# A nanobody against high-potential iron-sulfur protein

The surface this nanobody covers is part helix and part loop: a short helical patch with several loop segments beside it. It belongs to high-potential iron-sulfur protein, a small bacterial electron carrier.

Target sequence: MTKHTADTNRRRFIKLTVTGLAAAPLANAMFSGSAEAADMVSESEPTAVALKYKMDATKAPERKDKSAFCNNCSLYTGKPGDANGPCTVFGGKLVSSKGWCASWVKKA

Starting nanobody: QLQLVESGGGLVQAGGSMRLSCAASGTSSIERNGWHRQAPGKQRELVAKIVFDKTAYDDSVKGRFTISRDNTKNTVYLQMNSLKVEDTAVYYCAAITSVEDAEEYWGQGTQVTVSS

Folding the sequences together gives this model.
């Protein structure tokens, strides 16, 4: 009886336990994320220089809209609350969510 | 290596329309383009940009100007409608190549003069 309540399968439909390891859910989440992480854009790489990218938008001298950040850019595909996320202009490499570049386009 | 040539500028009456063209030569397609303008005594300012399929405009031109790109001709356009005297400026096109060692390129500029 207690075995039946162990997960009702619906709650345990997290399928993380399908791997058959009790510690797998946390370990898989940590390791899975690291295996496929994209590279961070360096401010010194050629595309970043050409686009005047700064990881800290407040240090971008050509930025005129003080509300413009990567996290509210149409080309940013990460989540707004993340510290960084992919950007289409950099081929899916990661940009700082509080950064800015000259290709910034307000998210609709 | 990349050359940008603006055309289509000139004199136009206020309320009129004009289309600027920026032809690119010497490289493959360009996905990041912009139009800038510099009025007498002012700093050069961004007017419109197109980055892949996304566009953005300066507030002073929204609803009047449209940027577009024809990749088969490697040409970027700026359609300017409802022109005002304050739109008088030298208009420059800009492009950033998408190859490694990306570089920013500028055209020579084309004068647009809007008369009242």
């Amino acid at each position: 009886m207690t075995k039946h309540t162990a997960d009702t399968n619906r709650r345990r439909f997290i399928k993380l336990t399908v791997t058959g390891l009790a510690a797998a859910p946390l370990a898989n989440a940590m390791f899975s994320g690291s295996a496929e992480a994209a590279d961070m854009v360096s401010e010194s790489e050629p595309t970043a220089v050409a686009l005047k990218y700064k990881m800290d938008a407040t240090k971008a001298p050509e930025r005129k809209d003080k509300s413009a950040f990567c996290n509210n850019c149409s080309l940013y595909t990460g989540k707004p609350g993340d510290a960084n996320g992919p950007c289409t202009v950099f081929g899916g490499k990661l940009v700082s969510s509080k950064g800015w570049c000259a290709s910034w386009v307000k998210k609709a | 290596q990349l050359q940008l040539v603006e055309s289509g500028g000139g004199l136009v009456q206020a309320g009129g329309s004009m289309r600027l063209s920026c032809a690119a030569s010497g490289t493959s397609s360009i996905e990041r383009n912009g139009w800038h303008r510099q009025a007498p005594g002012k700093q050069r300012e961004l007017v419109a940009k197109i980055v892949f399929d996304k566009t953005a405009y300066d507030d002073s031109v929204k609803g009047r100007f449209t940027i577009s790109r024809d990749n088969t001709k490697n040409t970027v356009y700026l359609q300017m409608n409802s022109l005002k005297v304050e739109d008088t400026a030298v208009y420059y096109c800009a492009a950033i190549t998408s190859v490694e060692d990306a570089e920013e390129y500028w055209g020579q500029g084309t004068q647009v003069t809007v008369s009242s």

Every structure and outcome here comes from computational prediction, and none is measured. Residues are numbered sequentially along each chain, without an antibody numbering scheme. Each trial mutates the best nanobody so far, the incumbent, and is compared with it.

## The helical patch and its neighbours

Problem: The first trial changes E to I at position 31, in CDR1, where the glutamate has no steady contact with the target. Would we regret ordering it?

Solution: No, predicted binding improves, and this variant becomes the incumbent. I31 rests against target L51, and pairing two nonpolar side chains probably explains the gain. Elsewhere, binder R32 moves its hydrogen bond from the backbone of target V89 to that of target A102, binder F52 reaches target L75, and binder A102 reaches target P46.

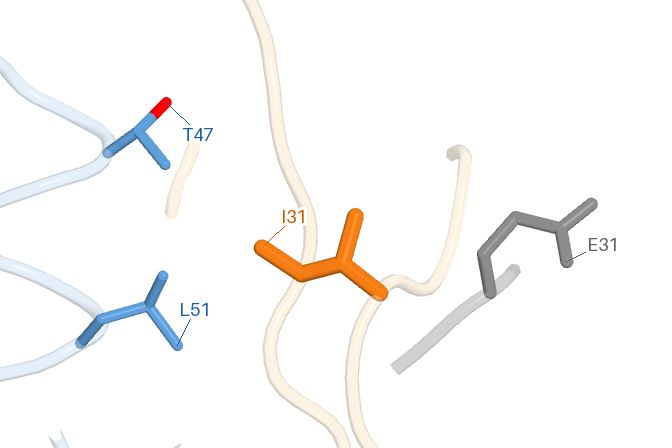
E to I at position 31 near target T47 and L51, with the old side chain gray, the new one orange and target residues blue. In every panel, a dashed line is a polar contact in that particular model; the description keeps to bonds found in a majority of the models.

Problem: Binder A102, in CDR3, lies against target P46 and T47. How would you rate A to I at position 102?

Solution: Very harmful, by the prediction. No reliable bound pose emerges. The space against the helix may fit a methyl group and little more.

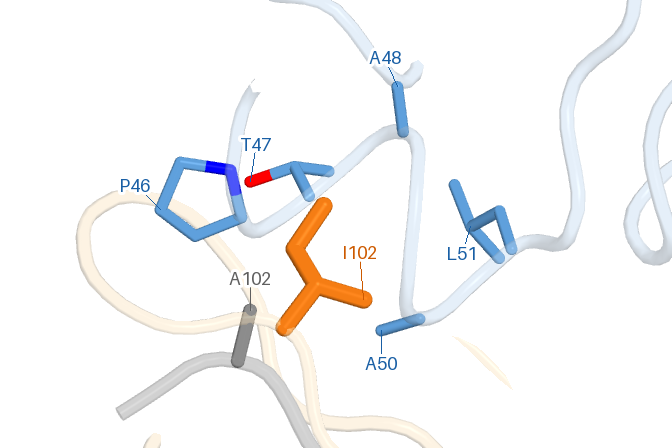
A to I at position 102, laid onto the earlier pose, with target P46, T47, A48, A50 and L51.

Problem: Take R to W at position 32 together with F to Y at position 52, in CDR2. The arginine hydrogen-bonds to the backbone of target A102, and the phenylalanine touches target L75 and T88. Where should this variant rank?

Solution: Above the incumbent in predicted binding, so both mutations carry forward. W32 keeps the backbone bond and adds contact with target L51 and S103. Y52 covers target L75, T88 and V89, while binder A56 loses touch with target V105. Both new side chains offer an aromatic face and a hydrogen-bond donor, which may suit this mixed surface, but we cannot divide the credit.

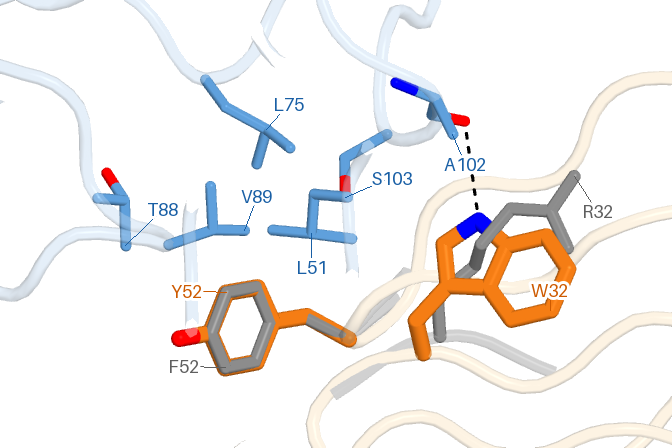
R to W at position 32 and F to Y at position 52, with target L51, L75, T88, V89, A102 and S103.

Problem: Binder I96, in CDR3, sits on A50 and L51 of the target helix. Would I to R at position 96 make a better binder?

Solution: Probably not; it is predicted to be far worse, with no dependable placement on the target. Alanine and leucine side chains presumably offer nothing to compensate for burying a charge.

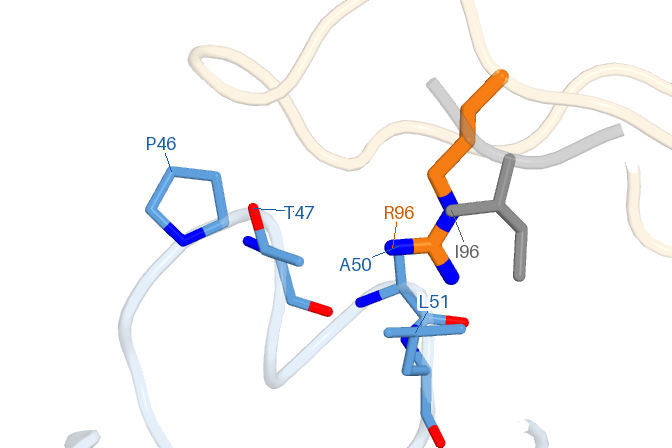
I to R at position 96, laid onto the earlier pose, with target P46, T47, A50 and L51.

Problem: Now combine Y to F at position 52 with I to L at position 96. The tyrosine touches target L75, T88 and V89, and the isoleucine target A50 and L51. Should we worry about binding?

Solution: Yes, it is predicted to worsen sharply. F52 loses target V89, L96 loses target A50, and binder W32 loses its bond to the backbone of target A102. These conservative mutations seem to loosen a close fit, though either could be mainly responsible.

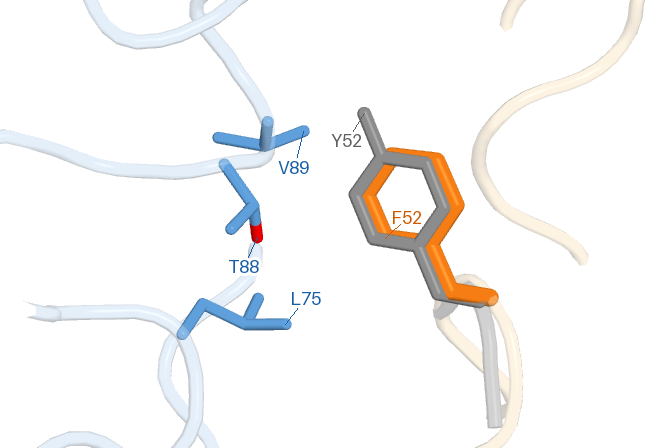
Y to F at position 52, with the old binder laid onto the new pose, beside target L75, T88 and V89.

## The salt bridges

Problem: Binder E104, in CDR3, forms a salt bridge with target K52. Is E to W at position 104 an order we would regret?

Solution: Probably; computed binding is much worse, and the pose becomes uncertain. Tryptophan cannot supply the negative charge that pairs with the lysine, and its bulk may also be hard to accommodate.

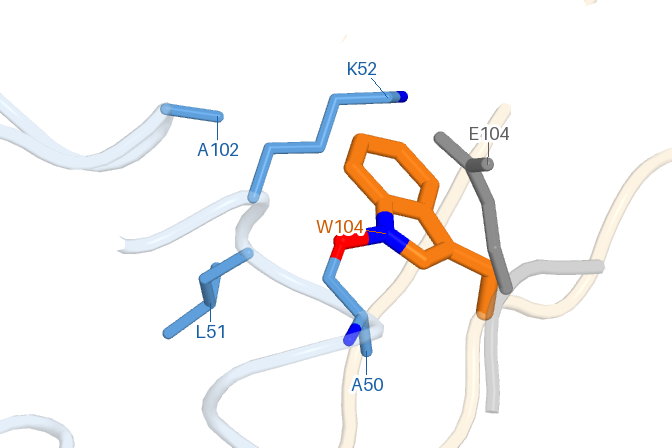
E to W at position 104, with target A50, L51, K52 and A102.

Problem: In the incumbent, D58 of CDR2 forms a salt bridge with target K64. What rating does D to Q at position 58 deserve?

Solution: Strongly harmful to modelled binding, with no convincing complex. Glutamine is polar but neutral and longer, so the lost charge pair is a plausible cause.

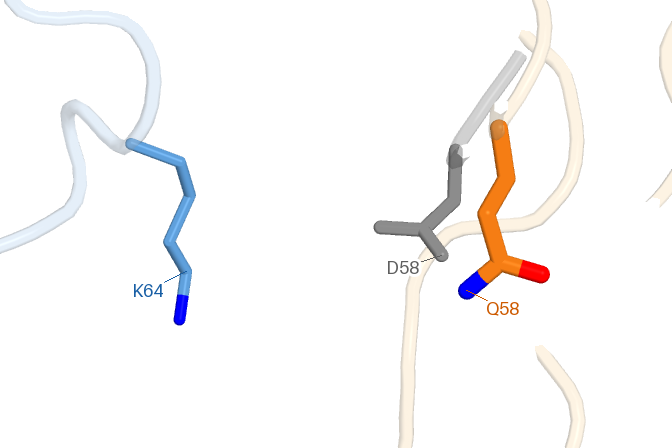
D to Q at position 58, with target K64.

## The target's loops and the adjoining helix

Problem: Binder V51, in CDR2, nestles against target L75 and S103. How should V to L at position 51 rank against the incumbent?

Solution: Far below it in the prediction, which finds no trustworthy pose. Leucine is also nonpolar, so the likely trouble is shape: it adds a carbon and branches farther from the backbone.

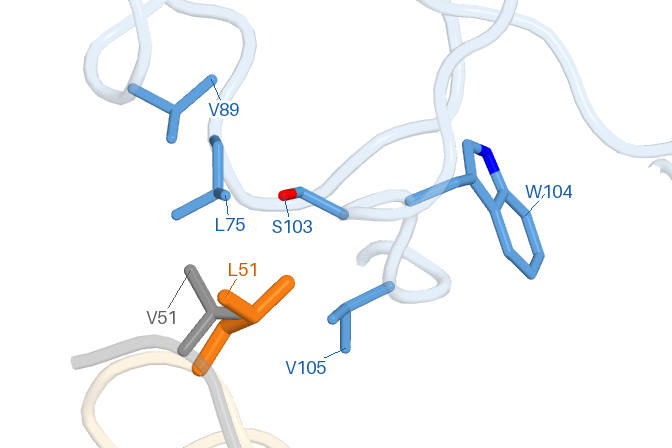
V to L at binder position 51, with target L75, V89, S103, W104 and V105.

Problem: Binder W32 touches target L51 and S103 and bonds to the backbone of target A102. Would W to P at position 32 improve the design?

Solution: Probably not; predicted binding falls steeply, and the nanobody has no clear placement. Proline lacks both the broad ring and the hydrogen-bond donor, and it may also distort CDR1.

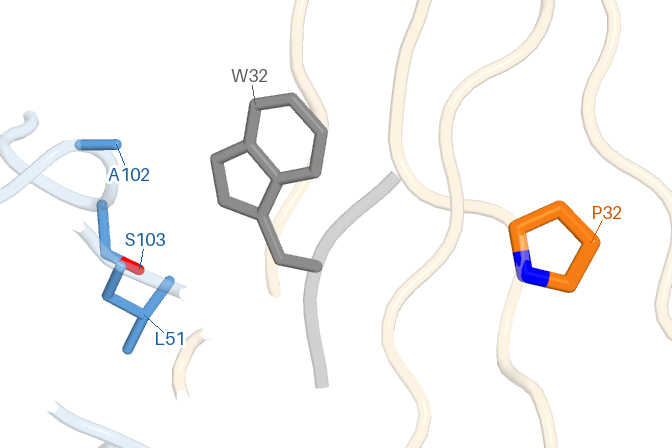
W to P at position 32, laid onto the earlier pose, with target L51, A102 and S103.

Problem: Binder K49, in CDR2, hydrogen-bonds to the backbone of target A102 and W104. Is K to Q at position 49 cause for concern?

Solution: Yes, binding is expected to be far worse, and no pose is well supported. Lysine's charged tip can donate to two carbonyl oxygens at once, which the shorter, neutral glutamine probably cannot match here.

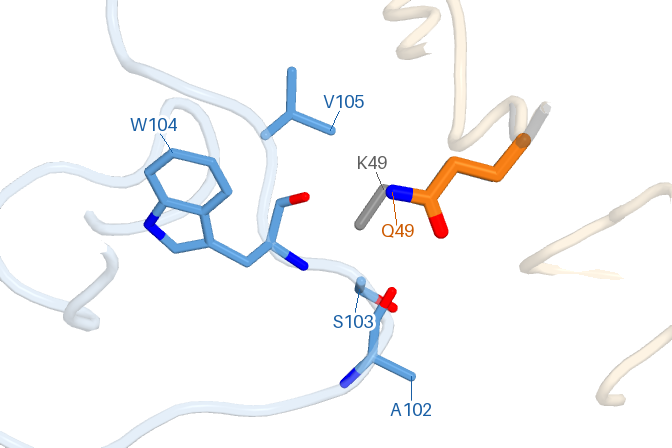
K to Q at position 49, laid onto the earlier pose, with target A102, S103, W104 and V105.

Problem: Consider K to F at position 49 with Y to L at position 52. The lysine makes those two backbone bonds, and the tyrosine covers target L75, T88 and V89. Would we be sorry to order the pair?

Solution: Probably; predicted binding drops greatly, leaving no reliable complex to inspect. Phenylalanine cannot replace the bonds, and leucine offers less surface than tyrosine. Either loss might be enough.

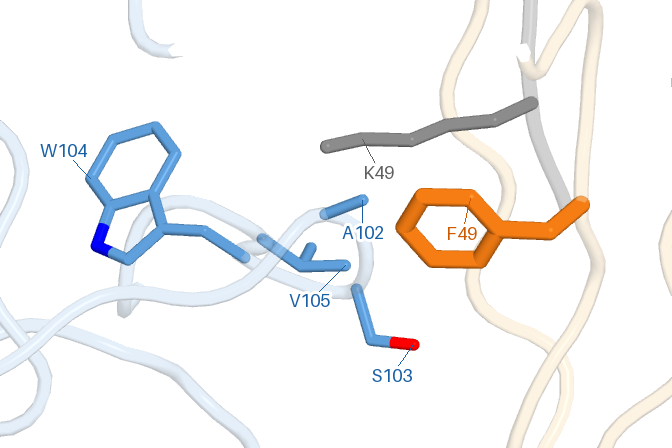
K to F at position 49, with target A102, S103, W104 and V105.

Problem: Return to binder I96, on target A50 and L51. How do you rate I to M at position 96?

Solution: Very harmful, most likely, and the predicted pose is doubtful. Methionine is uncharged, so charge alone cannot explain this position. Arginine, methionine and leucine (in a pair) all fare badly, suggesting that isoleucine's compact, branched shape matters.

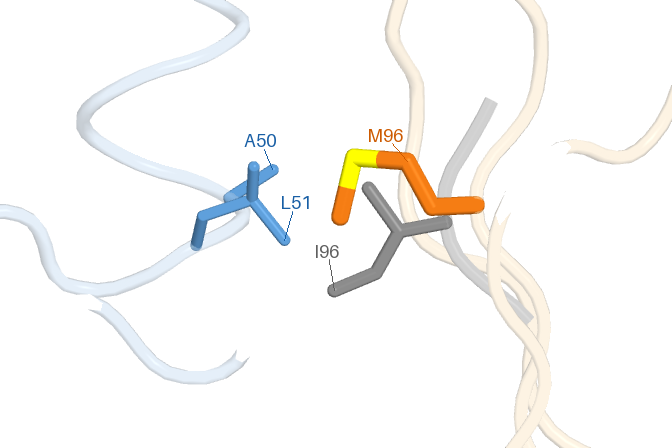
I to M at position 96, with target A50 and L51.

Problem: W to E at position 32 replaces the ring that meets target L51, A102 and S103. Where does this variant rank?

Solution: Far below the incumbent in computed binding. The pose shifts, and E32 touches and hydrogen-bonds to target S103, giving up the other two contacts. Binder K49 gains contact with target S103, and binder A56 with target V105. These additions apparently cannot replace the ring's packing and its backbone bond.

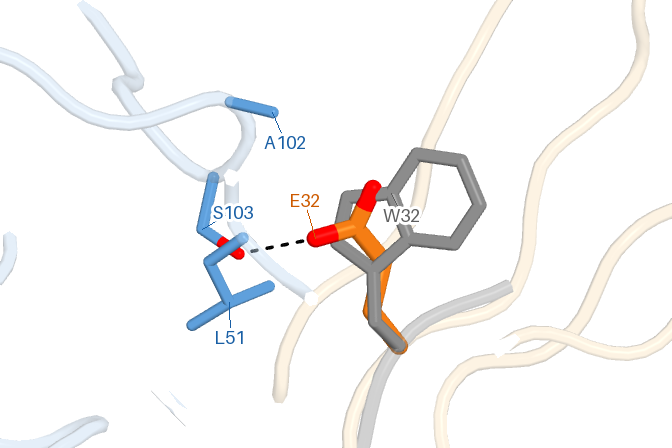
W to E at position 32, with the old binder laid onto the new pose, beside target L51, A102 and S103.

Problem: Binder K54, in CDR2, lies along target S74 and V105. Would K to Y at position 54 make the binder better?

Solution: Probably not; predicted binding is about the same, so the incumbent keeps its lysine. Y54 retains both contacts and adds target L75. The position seems tolerant, and an extra contact need not bring a gain.

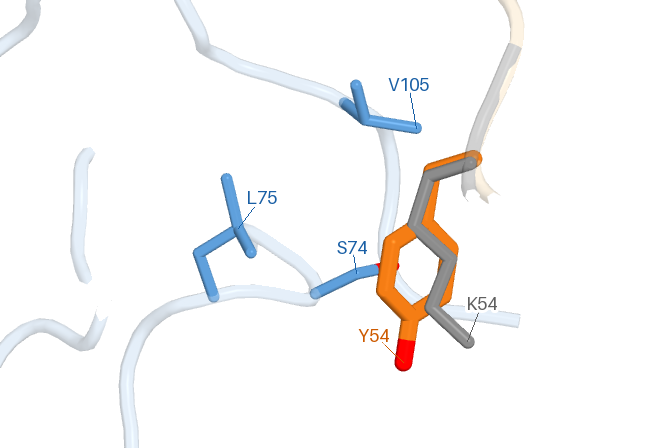
K to Y at position 54, with target S74, L75 and V105.

Problem: This trial joins V to K at position 51 with T to E at position 55. The valine meets target L75 and S103, while the threonine only grazes target V105. Should we be uneasy?

Solution: Yes, binding is predicted to suffer badly, with no settled pose. A long, charged lysine probably fits poorly where leucine also fares badly, although the glutamate's share is unknown.

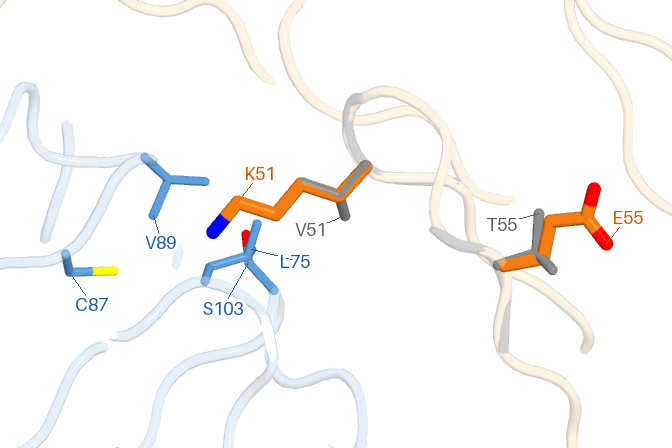
V to K at position 51 and T to E at position 55, laid onto the earlier pose, with target L75, C87, V89 and S103.

## CDR3 and the edges of the site

Problem: Binder V99, in CDR3, makes no consistent contact with the target. Would we regret ordering V to G at position 99?

Solution: No, predicted binding improves greatly, and this variant becomes the incumbent. The backbone of G99 hydrogen-bonds to target T47, and binder I31 regains a contact with target L51 that had lapsed. Glycine's small size and flexibility probably let the loop approach the helix.

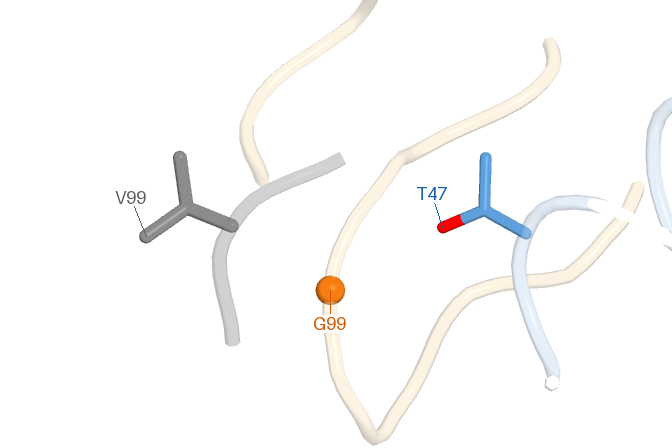
V to G at position 99, with target T47.

Problem: Rate A to S at position 56 combined with G to S at position 99. The alanine has no steady contact in the incumbent, and the glycine's backbone bonds to target T47.

Solution: Harmful, according to the prediction. S56 merely brushes target V105, and S99 loses the hydrogen bond, only skimming target P46 and T47. That fits the idea that a side chain at position 99 hinders the loop, but neither mutation is tested alone.

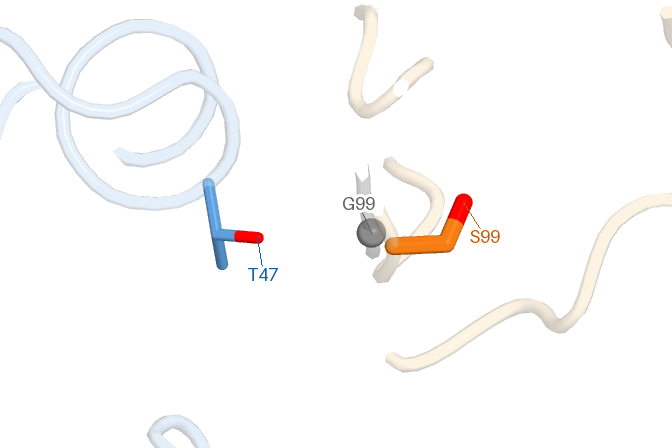
G to S at position 99, with target T47.

Problem: Pair I to Y at position 31 with G to S at position 99. The isoleucine rests on target L51, and the glycine bonds to target T47. How does this rank against the incumbent?

Solution: Far below it in predicted binding. Y31 touches target V89 instead of L51, and S99 has no steady contact, though binder E45 gains a salt bridge with target K64. The fall is larger than with the previous serine-containing pair, which suggests a cost from tyrosine without isolating it.

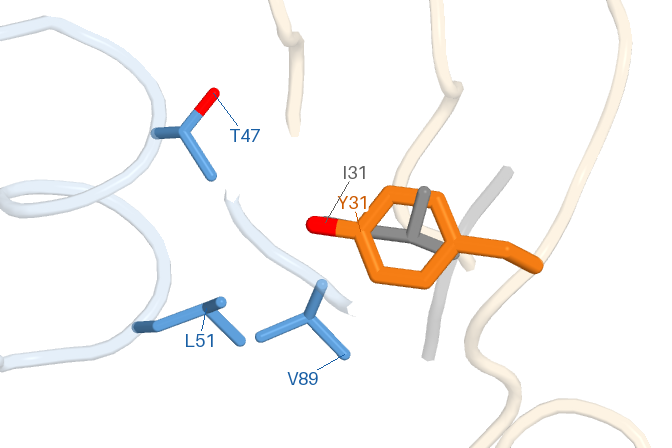
I to Y at position 31, with target T47, L51 and V89.

## The whole interface

The best design carries E to I at position 31, R to W at position 32, F to Y at position 52 and V to G at position 99. It ranks far above the start in predicted binding, and its interface is modelled with confidence.

Final nanobody: QLQLVESGGGLVQAGGSMRLSCAASGTSSIIWNGWHRQAPGKQRELVAKIVYDKTAYDDSVKGRFTISRDNTKNTVYLQMNSLKVEDTAVYYCAAITSGEDAEEYWGQGTQVTVSS

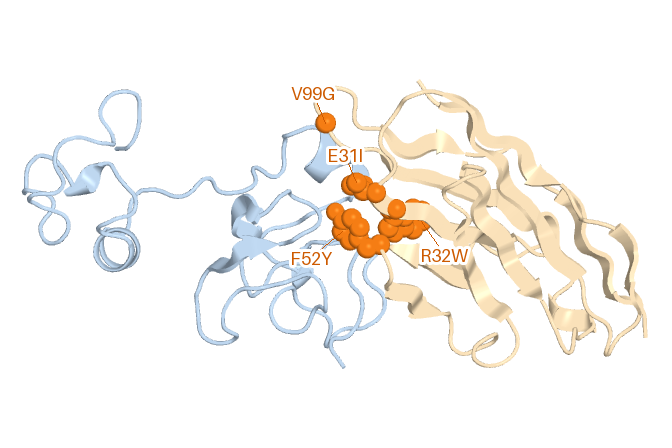
The final complex, with the target pale blue, the binder pale orange and side chains that differ from the start as orange spheres.

What, then, does this target want? On the helix, the predictions favor closely fitted nonpolar side chains: binder I31 on target L51, binder I96 on target A50 and L51, and the small binder A102 on target P46 and T47. They also favor glycine at binder position 99, whose backbone bonds to target T47.

Across the loops, they favor packing combined with hydrogen bonds to the target's backbone. Binder W32 spans target L51 and S103 while bonding to target A102, and binder K49 bonds to target A102 and W104. The compact binder V51 fits against target L75 and S103. Binder Y52 covers target L75, T88 and V89, and in the final model also bonds to the backbone of T88.

The predictions also favor keeping binder E104 opposite target K52, and keeping binder D58, although its bridge to target K64 is not a steady feature of every model. Binder position 54 accepts lysine or tyrosine. The changes to avoid are extra bulk at binder positions 51, 99 and 102, a different shape or a charge at 96, proline or glutamate at 32, and loss of the charge at 49, 58 or 104.